# Side-chain swaps in a nanobody against an MbnP-like protein

The target is a copper-binding protein MbnP-like domain-containing protein, possibly a single domain of it: MKHLLNMSLTRFKRLFFLLPVLAVLASCQKTVSHDIGGPEHNLTISFRAQVDTMPLEFGTTYHNFFDEPYTVSAFKFYVHGIHFINTETEAVFEVAKDRYDLIDFADSASASIKIGVLPGKYNRIAFTIGVDSARNVSGAQTGALDPTKGMFWTWNTGYIMAKLEGNSPVAATPNNAFEYHIGGFRTGENVVEKITLLFPYTTLVDLQPNKTSDLYITTNLSAWFHNPHDIRISENPVSMTPGPLAVQIAENYRKMFSVAEILNEP

The starting binder is this nanobody, numbered sequentially along its chain: QVQLVQSGGGLVQAGGSLRLSCAASVRLNDDQMRGWYRQAPGKQRELVADINDDDDIEYADSGKGRFTISRDNAKNTVYLQMNRLKPEDTAVYYCHAIVELFEFIIAWGQGTQVTVSS

The two are predicted to dock like this:
Amino acid sequence: MKHLLNMSLTRFKRLFFLLPVLAVLASCQKTVSHDIGGPEHNLTISFRAQVDTMPLEFGTTYHNFFDEPYTVSAFKFYVHGIHFINTETEAVFEVAKDRYDLIDFADSASASIKIGVLPGKYNRIAFTIGVDSARNVSGAQTGALDPTKGMFWTWNTGYIMAKLEGNSPVAATPNNAFEYHIGGFRTGENVVEKITLLFPYTTLVDLQPNKTSDLYITTNLSAWFHNPHDIRISENPVSMTPGPLAVQIAENYRKMFSVAEILNEP
Amino acid sequence: QVQLVQSGGGLVQAGGSLRLSCAASVRLNDDQMRGWYRQAPGKQRELVADINDDDDIEYADSGKGRFTISRDNAKNTVYLQMNRLKPEDTAVYYCHAIVELFEFIIAWGQGTQVTVSS
């Protein structure tokens, strides 16, 4: 009877030590699985294109900072590297690092992206405009990075990170076209821009379990032409290669973004 | 390693002004945001003001209209100008930066006491 109890206690102690290890592994697996129920897409980010206070309408005449008249026929950019931040709790959540979205204002459905974000409170968003260096030199791509989407030059020069096209009577080009195809990922001509946005009036993205939120980002096209650099259509109607002009235009349009509104499902 | 070194602060009478400074010990080439928080005795730390790389600014209501955040990139320094100070502004003020290295991190200054007497 003492020998059976001793063997039983010894096996129970070994099993007891294994139980804590198994519980820790099960805990990690539960956290990694994120079984929150239903689709993991609990946040919609919607980009609203505008020219100052006016909604963007293709074919409508606008005036830039230099009073140059122009119309818009294409406006697109890549978004990736989305992070949500709470500066008070120091929480940082990265949306899937391999996710790229092409925002194309000719396709209104593309201007809203649905993502999964860990429930919590966030007071800042950060994201990248463009395509990182590794992806510019990688082989064939799919989805948003598919070369057939018209945002790709060559494997040597990579992706067009942002595109703005239209017409202006001051453009000394065929059909008065202006065409800004902004690309370049190499040192000295890198147009990839990292953006961090404030939320208005100390509002939050407040994602409760099994609830959704909407985040609206204003995209003001007027920023392309001014601040910090003066970009006149009359002087530079075309930018289709990496270089100083593309860098200047990217340093301007990084300023086009602001958070307009946040709506949290109560 | 990022160090944020604060200066300024101290004792001031109500209605007075102070200017806080926060210098980064190295250039923050990848800093995404700079700002100020404060913590009064027995209270939680609260936002005062933030500024991003594009000079967009957020002010908390408690200091809106009285406080001004600004930056001097040549000196790697961010400032908080505090005017028309009230006893309620008495707190330890902390600067911060959001920096992207291998991951996003939040760096904090050492804290600066501000005391506003009646």

All structures and binding effects described here are computed, and none has been measured.

Step 1. Two swaps in the binder's CDR2 come first: D to Q at position 56 and I to T at position 57. D56 rests against target L198, which I57 only grazes. It seems from the prediction that this variant binds far more strongly than the starting design, and it becomes the incumbent. The binder shifts, and Q56 hydrogen-bonds to the backbone of target F257, while T57 stays peripheral. The longer, neutral amide may reach a partner that aspartate cannot, though the swaps share the credit.

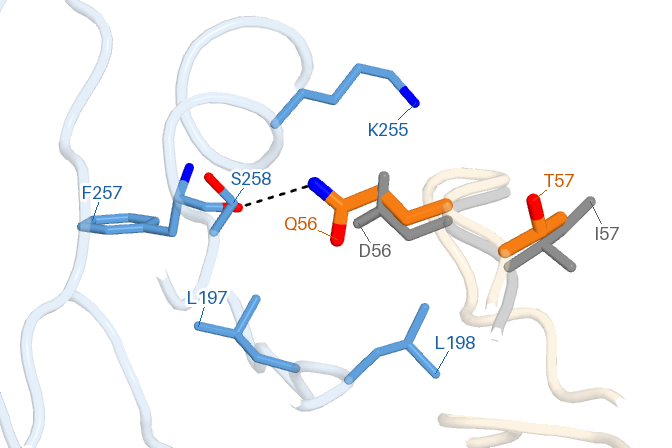
The swaps at 56 and 57 near target L198 and F257, with old side chains gray, new ones orange and target residues blue. Dashes in these pictures mark polar contacts in a single prediction; some don't hold up in repeat predictions, and the text doesn't count them.

Step 2. The binder takes D to I at position 54 (CDR2) and I to L at position 98 (CDR3). D54 forms salt bridges with target R254 and K255; I98 touches target I85 and T87. With these swaps, the binder may well bind more avidly, as modelled, and both are kept. In a shifted pose, I54 lies against target I195, R254 and K255. L98 retains I85, and binder H96 picks up T87. Nonpolar contact plausibly repays the lost salt bridges, which are often worth little when exposed to water.

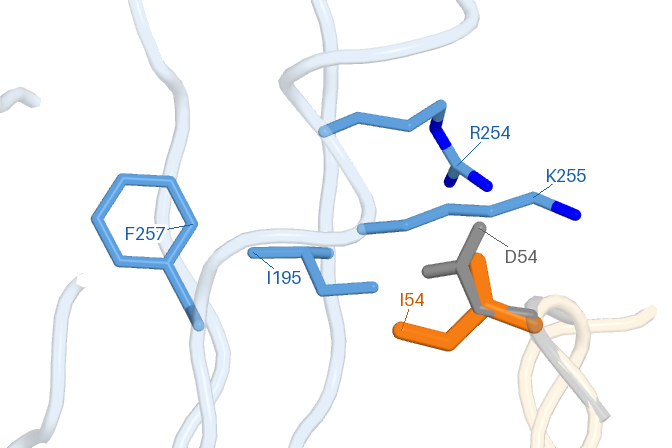
D to I at position 54, near target I195, R254 and K255.

Step 3. In CDR3, the swaps are L to F at position 98 and F to Y at position 104. L98 touches target I85, and F104 nestles among target H83, I85, V92 and A126. There is computational reason to expect weaker binding, so the incumbent stays. The pose moves, F98 adds target T196, and Y104 loses I85. Extra bulk or the new hydroxyl may disturb this largely nonpolar patch.

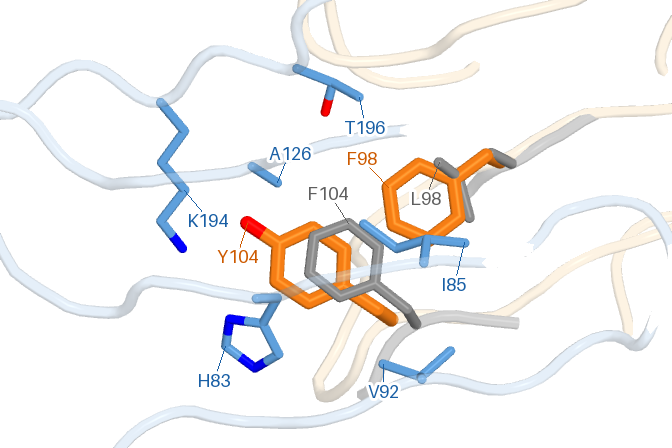
The swaps at 98 and 104, with target H83, I85, V92, A126 and T196.

Step 4. Next come D to W at position 50 (CDR2) and H to F at position 96 (CDR3). D50 makes a salt bridge with target R124, and H96 touches target T87. Here is what the pair is predicted to do: it lowers affinity sharply, and is dropped. The variant cannot be placed reliably on the target, so its contacts are unknown. Losing the charge pair while adding a bulky ring is one possible cause.

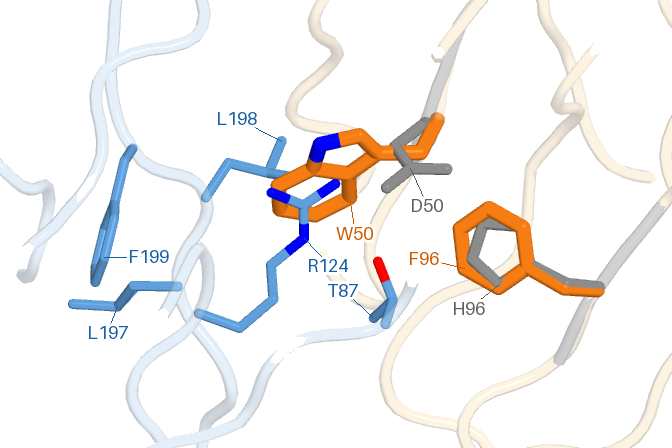
The variant at 50 and 96 laid onto the earlier pose, near target T87 and R124.

Step 5. The CDR3 swaps are L to R at position 98 and E to D at position 100. L98 contacts target I85, while E100 forms a salt bridge with target K194. Relative to the incumbent, predicted binding deteriorates greatly, and neither swap is kept. The binder shifts, R98 merely brushes target I85 and V92, and D100 finds no lasting partner. Arginine probably suits this greasy surface poorly, and aspartate may be too short to reach the lysine.

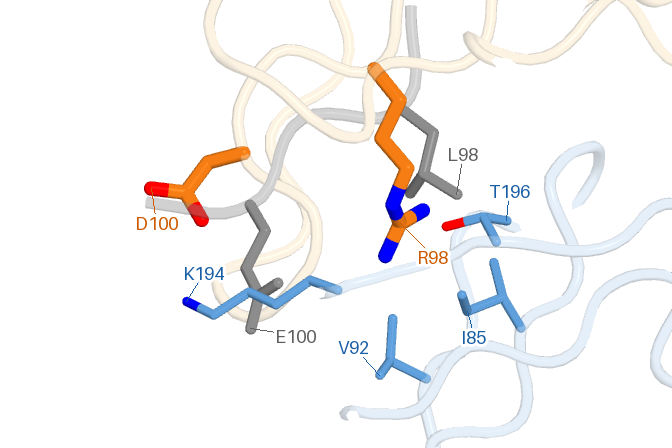
The swaps at 98 and 100, with target I85, V92 and K194.

Step 6. This step pairs Y to M at position 59 (CDR2) with L to F at position 98. Y59 skims target T202, and L98 sits on target I85. The variant seems, by computation, to bind far less strongly than the incumbent, which stands. M59 has no stable contact; F98 keeps I85, but binder F104 loses it as the pose moves. F104's position also loses I85 in step 3, hinting that a ring at 98 crowds its neighbour.

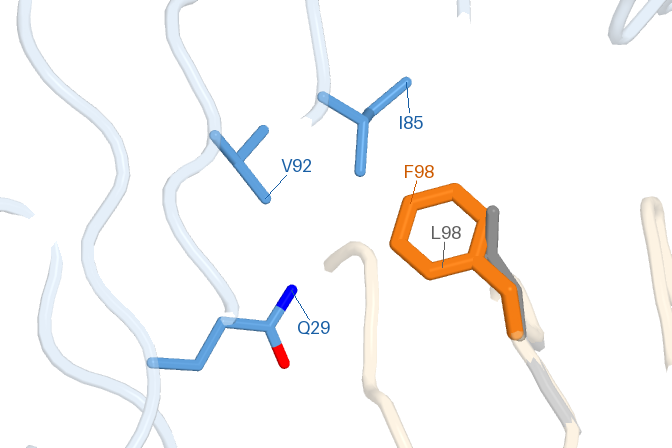
L to F at position 98 near target I85 and V92, with the old binder laid onto the new pose.

Step 7. The swaps are D to N at position 31 (CDR1) and E to V at position 58 (CDR2). D31 has no consistent partner. E58 forms a salt bridge with target R124, touches target L198 and T202, and hydrogen-bonds to the T202 backbone. With these swaps, the modelled binder may well bind more avidly, and it becomes the incumbent. N31 meets target K194 and I195, hydrogen-bonding to the I195 and T196 backbone and the T196 side chain. V58 keeps the L198 and T202 contacts. An amide can donate hydrogen bonds that a carboxylate cannot, which may explain the gain.

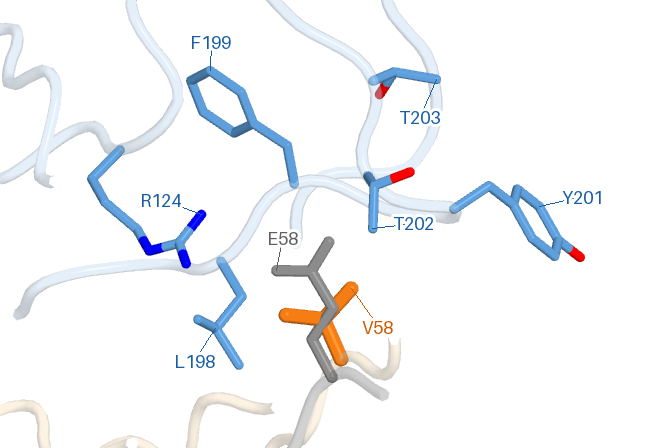
E to V at position 58, near target R124, L198 and T202.

Step 8. The binder takes N to D at position 31 and F to I at position 104. N31 hydrogen-bonds to target I195 and T196, and F104 covers target H83, I85, V92 and A126. The models give reason to expect weaker binding, so both swaps are discarded. D31 loses those hydrogen bonds, and I104 no longer reaches A126. Either loss could be responsible.

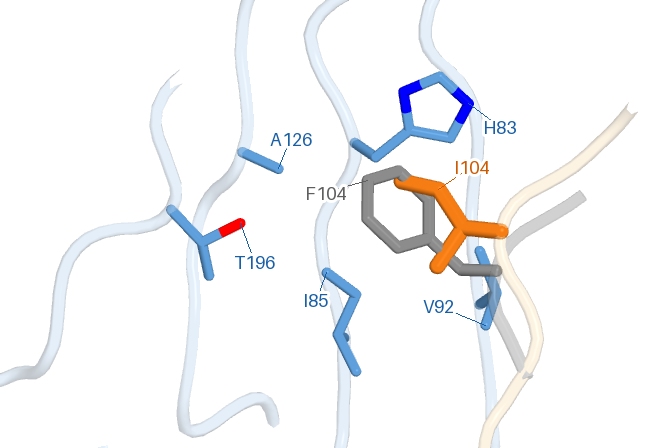
F to I at position 104, among target H83, I85, V92 and A126.

Step 9. Now come L to S at position 98 and F to H at position 104. Both old residues touch target I85, and F104 also meets H83, V92 and A126. The predicted effect is a steep fall in affinity, leaving the incumbent in place. S98 makes no regular contact, and H104 retains only V92. Smaller, more polar side chains probably leave the nonpolar patch poorly covered.

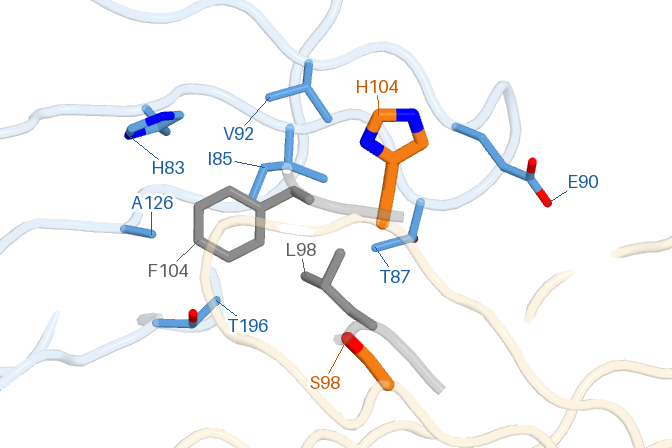
The swaps at 98 and 104, near target H83, I85, V92 and A126.

Step 10. In CDR2, the swaps are D to I at position 53 and Q to T at position 56. D53 forms a salt bridge with target R254, and Q56 bonds to the target F257 backbone. Against the incumbent, computed binding deteriorates markedly, and the pair is rejected. I53 scarcely reaches target I195 and R254, while T56 rests on target L198. Two polar links disappear, apparently with little in return.

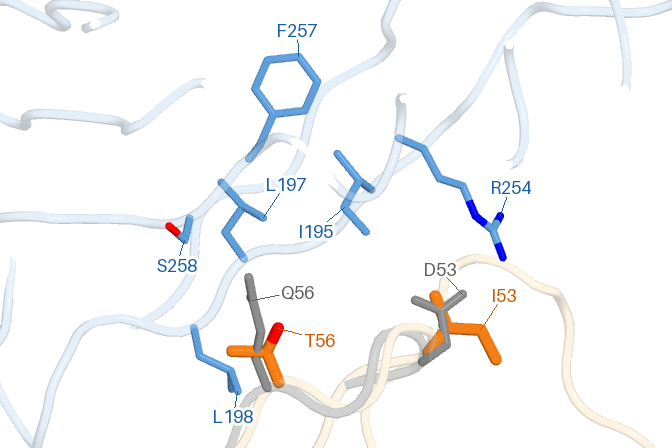
The swaps at 53 and 56, with target I195, L198, R254 and F257.

Step 11. This step combines D to Q at position 53, the partner of target R254, with F to Q at position 104, on the patch around target I85. The variant is predicted to bind far less strongly, and the incumbent remains. Q53 trades its salt bridge for a hydrogen bond to the target K194 backbone and contact with I195. Q104 touches only target V92. A flexible amide is probably a poor substitute for the broad ring.

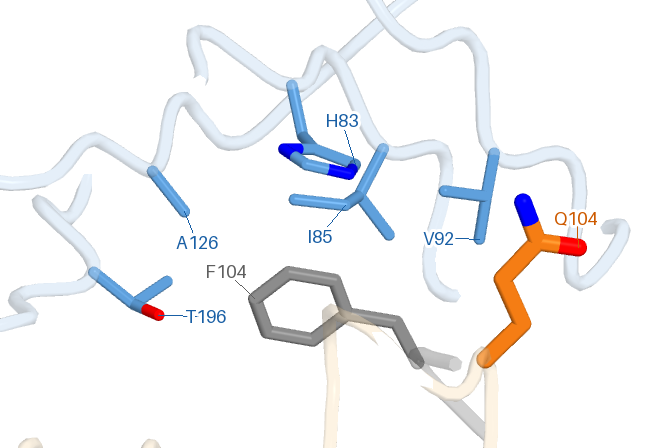
F to Q at position 104, near target H83, I85, V92 and A126.

Step 12. The CDR2 swaps are D to Y at position 53 and V to T at position 58. D53 pairs with target R254; V58 touches target L198 and T202. In the model, the binder may well bind much less avidly, so neither is retained. Y53 meets target I195, T196 and R254, but binder N31 and I54 both lose I195. T58 moves to target Y201. The ring's new contacts seem to come at its neighbours' expense, and the salt bridge is gone.

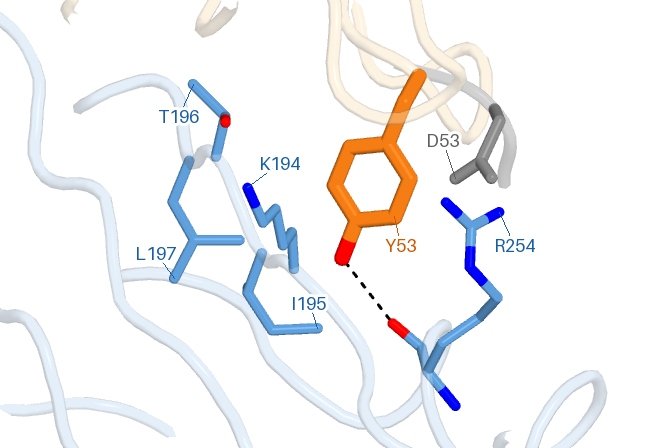
D to Y at position 53, near target I195, T196 and R254.

Step 13. The swaps are N to K at position 52 (CDR2) and F to Y at position 104. N52 hydrogen-bonds to the target T196 backbone, and F104 spans target H83, I85, V92 and A126. There is reason to expect far weaker binding from the computation, and the incumbent holds. K52 keeps the bond and adds contact with target T196 and L198, but binder N31 loses several contacts, and Y104 loses V92. The long lysine may displace CDR1, though the tyrosine could also contribute.

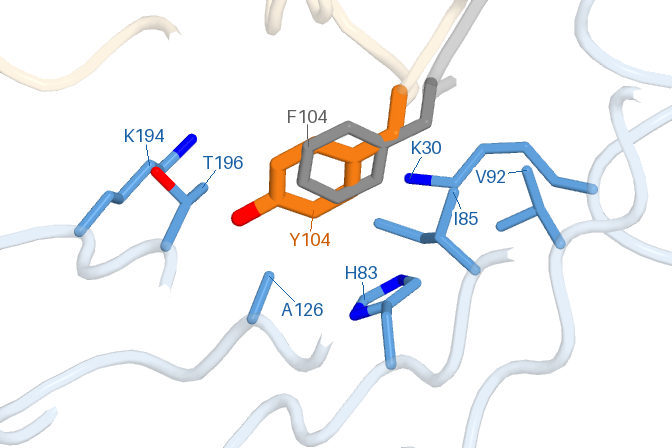
F to Y at position 104, among target H83, I85, V92 and A126.

Step 14. The binder takes Y to H at position 59 and I to F at position 106 (CDR3). Y59 grazes target T202, and I106 touches target T87 and E90. The pair lowers predicted affinity and is set aside. H59 stays peripheral and F106 adds target I85 and V92, yet binder N31 loses its hydrogen bonds to target T196. The local contacts do not explain the decline; that distant loss might.

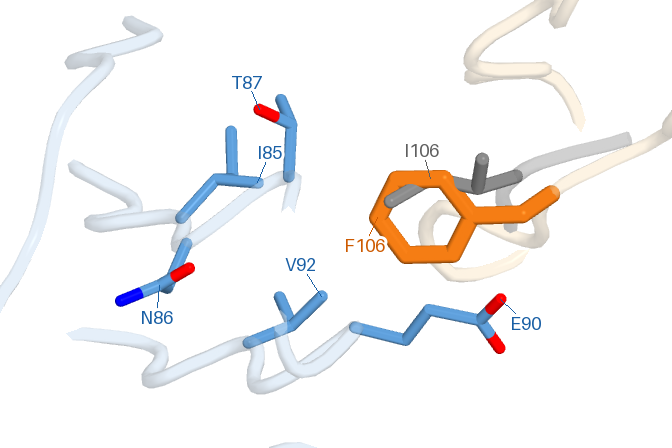
I to F at position 106, near target I85, T87, E90 and V92.

The best design is the incumbent from step 7, carrying N31, I54, Q56, T57, V58 and L98. It has a confidently modelled interface and is predicted to bind far more strongly than the start.

Its sequence is: QVQLVQSGGGLVQAGGSLRLSCAASVRLNDNQMRGWYRQAPGKQRELVADINDIDQTVYADSGKGRFTISRDNAKNTVYLQMNRLKPEDTAVYYCHALVELFEFIIAWGQGTQVTVSS

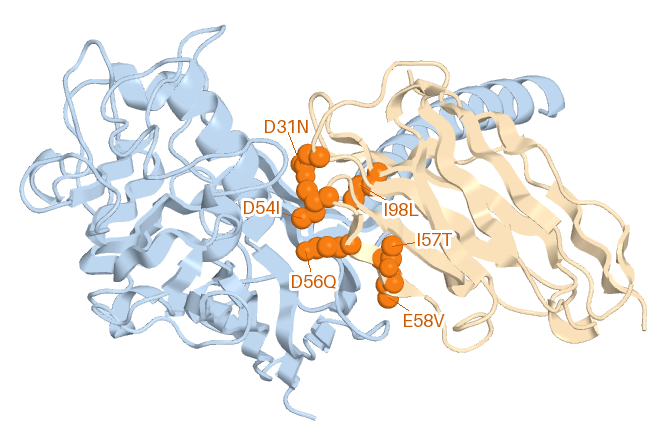
The final complex, with the target pale blue, the binder pale orange and the changed side chains as orange spheres.

Because swaps come in pairs, the lessons for single positions are inferences. The predictions favor nonpolar cover for the target's H83, I85, V92 and A126, supplied by binder F104 with a medium-sized aliphatic residue such as L98 beside it. Along target I195, T196 and F257, they favor neutral amides that bond to the backbone: N31, N52 and Q56. Branched nonpolar I54 and V58 suit target I195 and L198.

The predictions also favor keeping binder D50, D53 and the longer E100 opposite target R124, R254 and K194, although the acids at 54 and 58 appear dispensable. They argue against polar residues at 98 or 104, against rings at 50, 53 or 98, and against adding contacts in one place at the cost of N31's hydrogen bonds.